Client: My target is a DUF4886 domain-containing protein from the PVC group of bacteria: MIAIIRKYAPQAEIVVHQTWAYRDDHPVGGTKGFVSTDDMYRKVRTAYDAFCQAKGVRLIPSGDAMEAARRDPAWGKFVPDPAFDPRTAVYPALPTEKRSLHSGYTWRKDPKSGAFRLGEDKFHANTQGIYLLGCVWFEFFYDTSVVGNVFVPKGVSAEDAAVLQRVAHRVVGEKQRPALLP

My starting nanobody, numbered sequentially along the chain, is: QVQLQESGGGLVQAGGSLKLSCTASGLLFDIIGMGWFRQIARKKREFVASIGTLGGTTNYLDSVKGRFIISRDDAKNTLYLQMNSLKPEDTAVYYCAAMDLGTVGGKRKYSLYWGQGTQVTVSS

Computed backbone of the complex, before any changes:
């Protein structure tokens, strides 16, 4: 695909969007070729970095940003809700999962019966995760700092937005670090 | 402002080991990379090793790869260089470096900070 695009649209820049590790409570072991979510991150990062280097294309570091947030002292890993049991939960109960960047749990309504079923999604980004990724894309494509940007979408507090802006700024800035410190 | 202080240098016999430390103070959340450089007598300062903020990306000068191990402890704001199988040609002043990332006029601004250096002497 890259060779075809370069031949027929040489004015276009090809970029690759880095995917991210599953949430820490995802049962990744055995069935996906990963032994943990930390192992998943390491393998994903290595594969995308090697591919982008070999093809001479830039990488949008979204997976690095999701990991950097988990390691940031102002954000950290998500906090599970010990009072929530997904096997016994009744609509509309949802857990309080502080600092989650992944969807977690959602109620789905059967359109025929009207019955509600609890769905699980520990890999797609939630509203806060999408905001972080948007900050990464903003810095990457506009080559400017997102720090201090006043846009805060519904579902993200101003305090959380400021932390996620700094995480995005650091990740994009590190990816573009001058060669003076290899 | 970032301030860097090295320690752990000294005299060691060839084949020996030393562990250098560099303690950083200031706005550590803006540090996007750290590393070690060295200056051998009558030569330009040369890159030795670097480590990124996620701790997964390291780079080494070819002549030290496999002998030196860079690491960082973010809880202590400290950078380390474990130097094993030391050779007389490793004799140098070792400098800690840190790259700070800021925002000026809506743009990223990179600043490189240096420590004062620590002497490593490897006798034959």
């Amino acid at each position: 695909m890259i060779a075809i695009i370069r031949k027929y649209a040489p004015q276009a820049e090809i970029v690759v969007h880095q995917t991210w590790a599953y949430r820490d409570d995802h049962p990744v072991g055995g069935t996906k070729g990963f032994v943990s979510t930390d192992d998943m991150y390491r393998k994903v990062r290595t594969a995308y970095d090697a591919f982008c280097q070999a093809k001479g294309v830039r990488l949008i570091p979204s997976g690095d940003a999701m990991e950097a947030a988990r390691r940031d002292p102002a954000w950290g890993k998500f906090v599970p809700d010990p009072a929530f049991d997904p096997r016994t939960a009744v609509y509309p109960a949802l857990p309080t999962e502080k600092r989650s960047l992944h969807s977690g749990y959602t109620w789905r309504k059967d359109p025929k019966s009207g019955a509600f079923r609890l769905g699980e999604d520990k890999f797609h980004a939630n509203t806060q995760g999408i905001y972080l990724l948007g900050c990464v894309w903003f810095e990457f494509f506009y080559d400017t700092s997102v720090v201090g940007n006043v846009f805060v979408p519904k579902g993200v507090s101003a305090e959380d937005a400021a932390v996620l802006q700094r995480v995005a700024h650091r990740v994009v800035g590190e990816k573009q670090r001058p060669a003076l410190l290899p | 402002q970032v301030q860097l202080q090295e320690s752990g240098g000294g005299l060691v016999q060839a084949g020996g080991s030393l562990k250098l430390s560099c303690t950083a103070s200031g706005l550590l959340f803006d540090i996007i990379g750290m590393g070690w450089f060295r200056q051998i007598a009558r030569k330009k300062r040369e890159f030795v090793a670097s480590i990124g903020t996620l701790g997964g990306t390291t780079n080494y000068l070819d002549s030290v790869k496999g002998r030196f191990i860079i690491s960082r402890d973010d809880a202590k704001n400290t950078l380390y260089l474990q130097m094993n199988s030391l050779k007389p040609e490793d004799t140098a002043v070792y400098y800690c470096a840190a790259m700070d990332l800021g925002t000026v006029g809506g743009k990223r601004k990179y600043s490189l900070y240096w420590g004062q250096g620590t002497q490593v002497t490897v006798s034959s």

How does it sit?

Consultant: All structures and binding changes here come from computation, not experiment. The nanobody's CDR3 lies against the target's H169 and G173, with its R108 forming salt bridges to target E139 and D143. CDR1 touches target P73, R170, E174 and R177, while CDR2 reaches D64 and A68. The nanobody's M99 and framework F37 and F47 cover the target's tail around L181 and P182.

Client: What about L to F at position 54 in CDR2, with R to L at 108 in CDR3?

Consultant: That gives a large predicted loss, with no reliable pose. In the parent sequence, L54 rests on target D64 and A68. Phenylalanine needs more room, and leucine cannot make R108's salt bridges, so either mutation could be responsible.

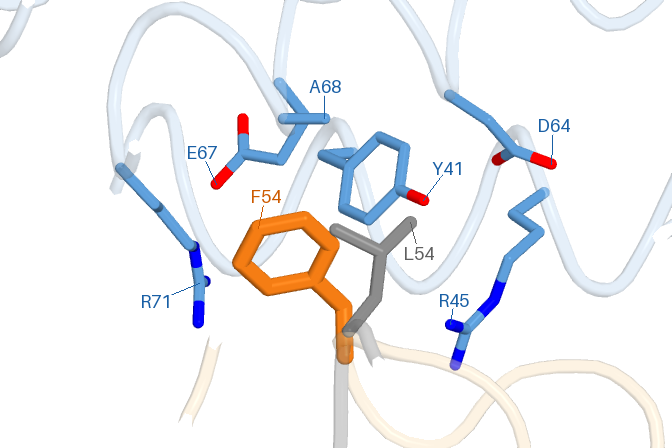
L to F at 54 near target D64 and A68, with the old side chain gray, the new one orange and target residues blue. Here and below, any dashes link polar atoms that lie close in one sampled model; the text goes by what most predictions agree on, which may be fewer bonds.

Client: And G to R at position 33 in CDR1?

Consultant: Predicted binding is reduced. Glycine only grazes target R177 and L181. Arginine forms a salt bridge with E174 and hydrogen-bonds to the tail's backbone, but sits near the similarly charged R177. The nanobody's I32 also loses packing and its T53 a hydrogen bond, so the costs seem to outweigh the new contacts.

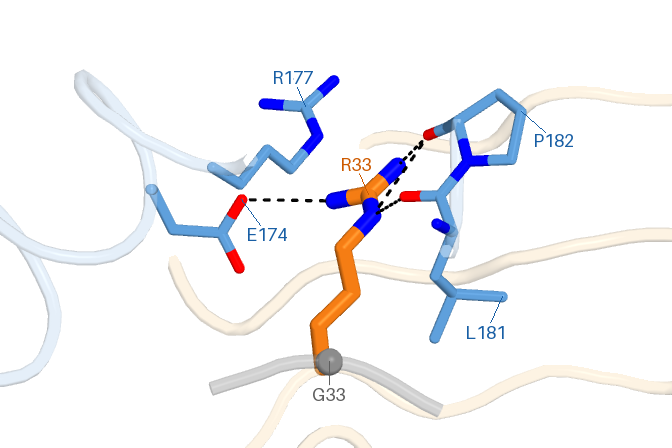
G to R at 33 with target E174, R177, L181 and P182, the old binder overlaid on the new pose.

Client: G to D at position 56 in CDR2, plus L to E at 101 in CDR3?

Consultant: Computed binding goes down sharply, and the placement becomes uncertain. The nanobody's G56 just brushes target R45, while L101 lies against H169 and G173. Burying a charge there could be costly, but the aspartate may contribute too.

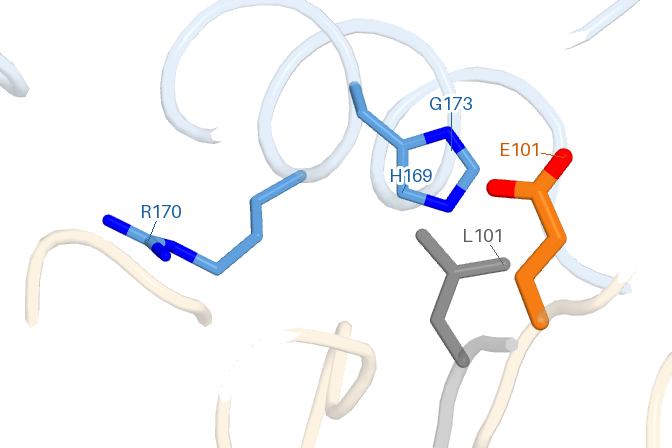
L to E at 101 near target H169, R170 and G173.

Client: I to V at position 32 in CDR1?

Consultant: This mutant is a far poorer predicted binder, without a dependable pose. Isoleucine nestles against target R170, E174 and R177. Valine is only one carbon smaller, so a close fit may matter, though the contacts hardly explain so large an effect.

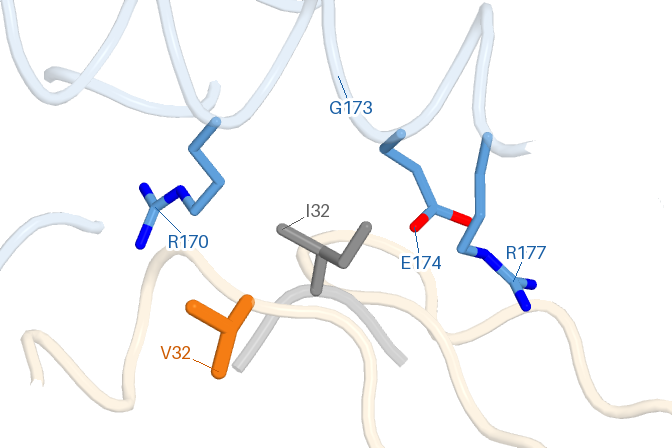
I to V at 32 among target R170, G173, E174 and R177.

Client: G to R at position 35 in CDR1, with N to T at 59 in CDR2?

Consultant: The pair is predicted to be strongly deleterious, and no convincing complex emerges. The original residues only skim target L181 and P182, respectively. Arginine might crowd the tail, but the two effects cannot be separated.

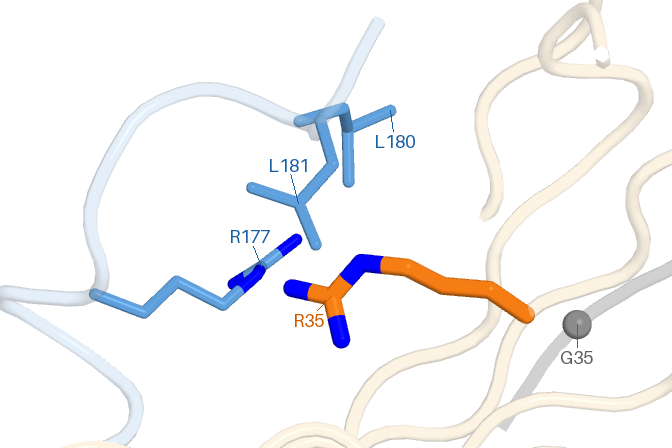
G to R at 35 near target R177, L180 and L181.

Client: F to Y at position 29 in CDR1?

Consultant: Predicted binding is improved, and this becomes the parent sequence. Phenylalanine leans on target P73, whereas tyrosine lies against D72, R166 and R170 and hydrogen-bonds to D72. The added hydroxyl probably anchors the ring in these polar surroundings.

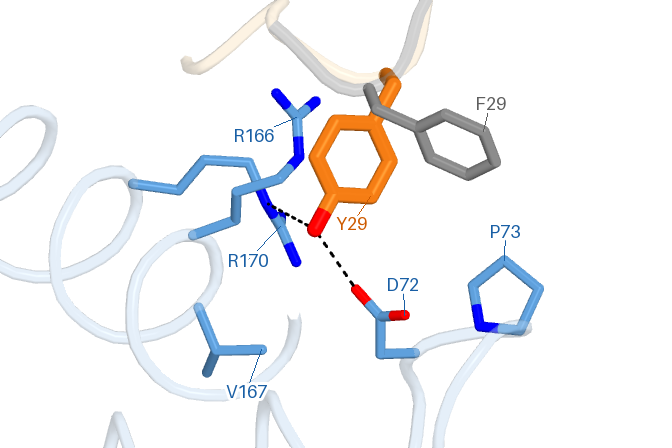
F to Y at 29 with target D72, P73, R166 and R170.

Client: Y to F at position 29, together with M to E at 99 in CDR3?

Consultant: Computed binding drops steeply. Position 29 loses its bond to target D72 and all steady contact. Glutamate at 99 gains a salt bridge with target R177 but gives up methionine's packing on P178 and L181. That nonpolar cover may be worth more than a charge pair, although the reversion at 29 clouds the comparison.

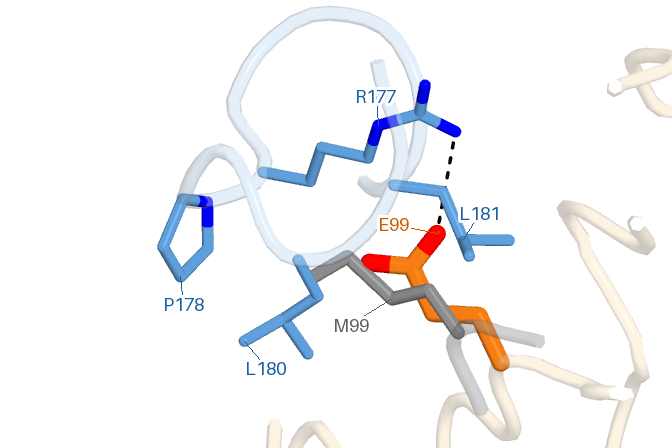
M to E at 99 with target R177, P178, L180 and L181.

Client: R to Q at position 108?

Consultant: The predicted loss is large, leaving no trustworthy pose. Arginine pairs with target E139 and D143, rests on H169 and hydrogen-bonds to Q176. Glutamine is shorter and neutral, which suggests this acidic patch needs a long, positive side chain.

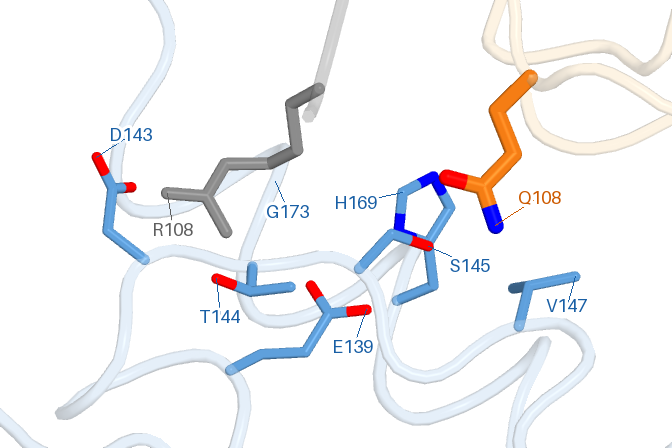
R to Q at 108 near target E139, D143 and H169, the mutant overlaid on the earlier pose.

Client: Y to W at position 29?

Consultant: It is a poorer predicted binder. Tryptophan only grazes target R170, losing tyrosine's packing and its bond to D72. The bigger ring apparently cannot settle in the same place.

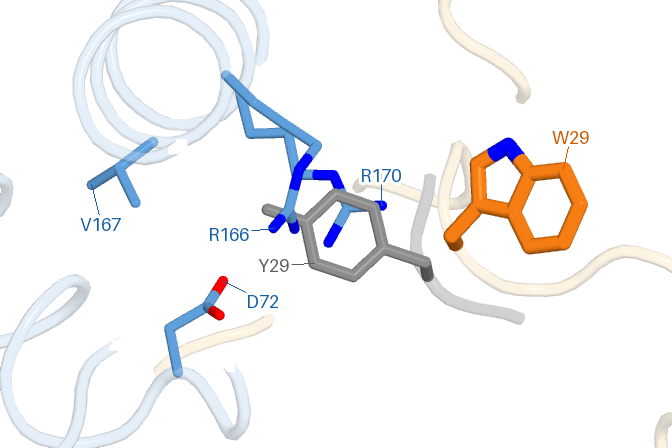
Y to W at 29 near target D72, R166 and R170.

Client: T to S at position 103 and R to N at 108, both in CDR3?

Consultant: Predicted binding is greatly reduced, and the pose is unresolved. Threonine hydrogen-bonds to target S145 and H169, and serine keeps the necessary hydroxyl. Asparagine removes the charge facing E139 and D143, making it the likelier cause given the glutamine mutant, though serine is untested alone.

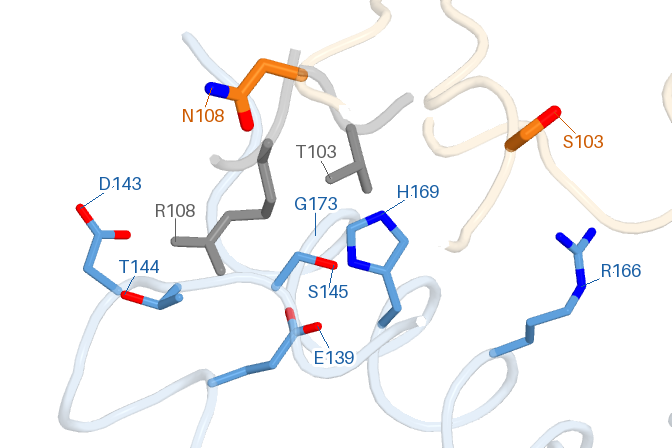
T to S at 103 and R to N at 108 near target E139, D143, S145 and H169, the mutant overlaid on the earlier pose.

Client: G to R at position 33, now with G to L at 55 in CDR2?

Consultant: This is a predicted gain, and both mutations join the parent sequence. Where glycine hardly reaches the target, L55 packs against its helical residues Y41, D64, E67, A68 and R71. The nanobody's R33 again pairs with target E174, and its L54 now meets R170 and V171, while T53 loses hold of E174. Leucine plausibly fills unused space, but it is never tested alone, and the earlier R33 mutant also lacks Y29.

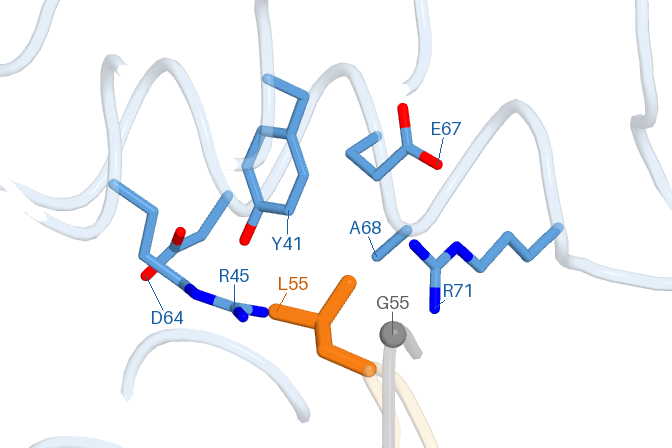
G to L at 55 with target Y41, D64, E67, A68 and R71, the old binder overlaid on the new pose.

Client: Y to H at position 29?

Consultant: Predicted binding is essentially unchanged, so tyrosine stays. Histidine gives up the bonds to target D72 and R170, but packs on R166 and bonds to it through the backbone. The D72 bond therefore looks dispensable in this parent sequence.

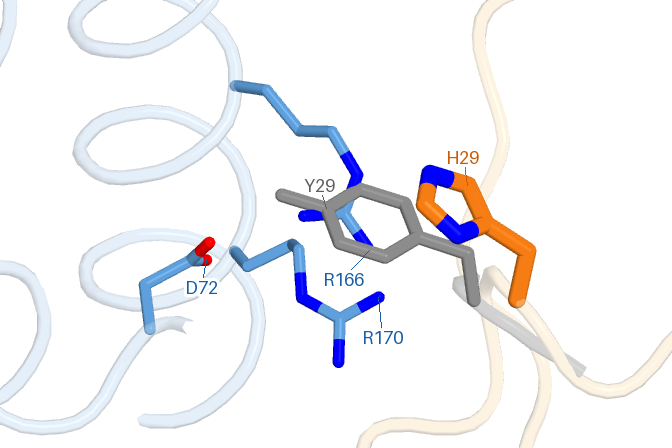
Y to H at 29 near target D72, R166 and R170.

Client: L to F at position 101 and G to E at 106, both in CDR3?

Consultant: Computed binding goes down. Phenylalanine still covers target H169 and G173, and glutamate keeps the backbone pairing with S145 but loses the bond to T144. Farther away, the nanobody's R33 loses its salt bridge. Either mutation might be shifting the fit.

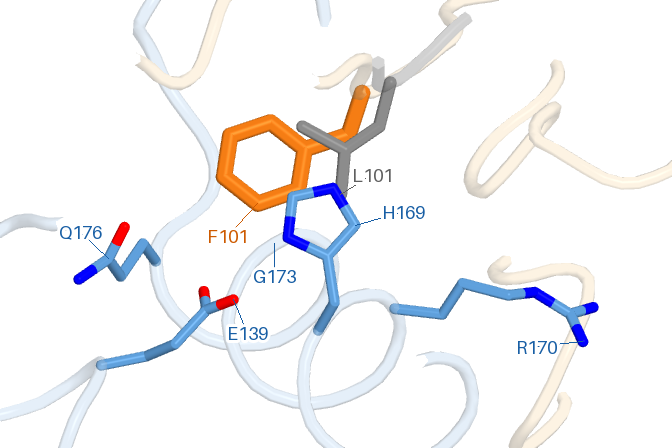
L to F at 101 near target H169, R170 and G173.

Client: G to A at position 56?

Consultant: The mutation is predicted to be neutral and is not kept. Neither residue makes lasting contact with the target, so the methyl probably has nothing to engage.

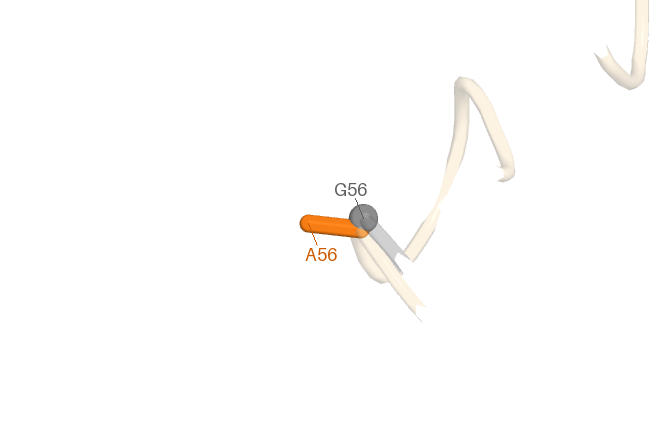
G to A at 56, with no target residue close enough to draw.

Client: Y to H at position 110 in CDR3?

Consultant: This brings a large predicted loss. Tyrosine hydrogen-bonds to the backbone of target G173 and packs on G173, R177 and P178. Histidine retains only P178, and the nanobody's R33 loses its salt bridge. The smaller ring seems unable to span the site.

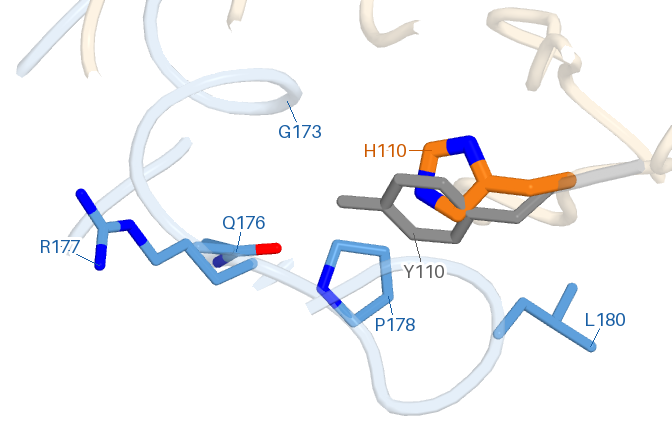
Y to H at 110 near target G173, R177 and P178.

Client: Which design comes out best?

Consultant: The one with F to Y at 29, G to R at 33 and G to L at 55. It is a far better predicted binder than the start, with a confidently modelled interface: QVQLQESGGGLVQAGGSLKLSCTASGLLYDIIRMGWFRQIARKKREFVASIGTLLGTTNYLDSVKGRFIISRDDAKNTLYLQMNSLKPEDTAVYYCAAMDLGTVGGKRKYSLYWGQGTQVTVSS

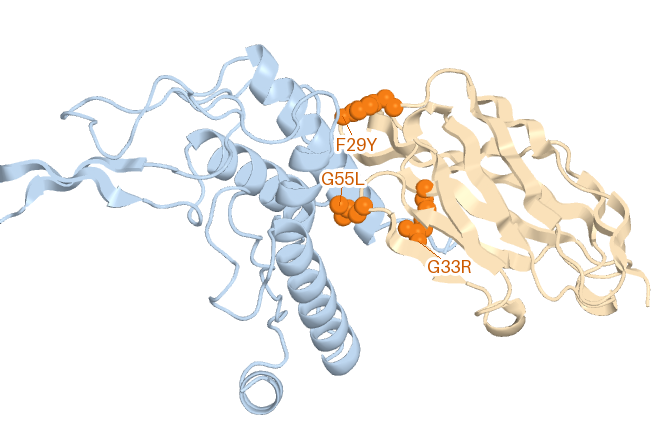
The final complex, with the target pale blue, the binder pale orange and the changed side chains as orange spheres.

Client: So what does this target want?

Consultant: The predictions favor a nanobody with arginine at 108 for target E139 and D143, tyrosine at 110 for G173 through P178, and isoleucine at 32 against R170 and E174. Position 29 suits tyrosine or histidine beside target R166. Leucine at 55 on the target's helices is favored in combination with arginine at 33 facing E174. Nonpolar M99 and L101 look worth keeping, though that evidence comes from paired mutations.

They argue against neutralizing 108, shrinking 32 or 110, tryptophan at 29, and adding R33 by itself to the starting design. New charges at 35, 99 or 101 are also suspect, since even an added salt bridge need not improve predicted binding when packing is lost.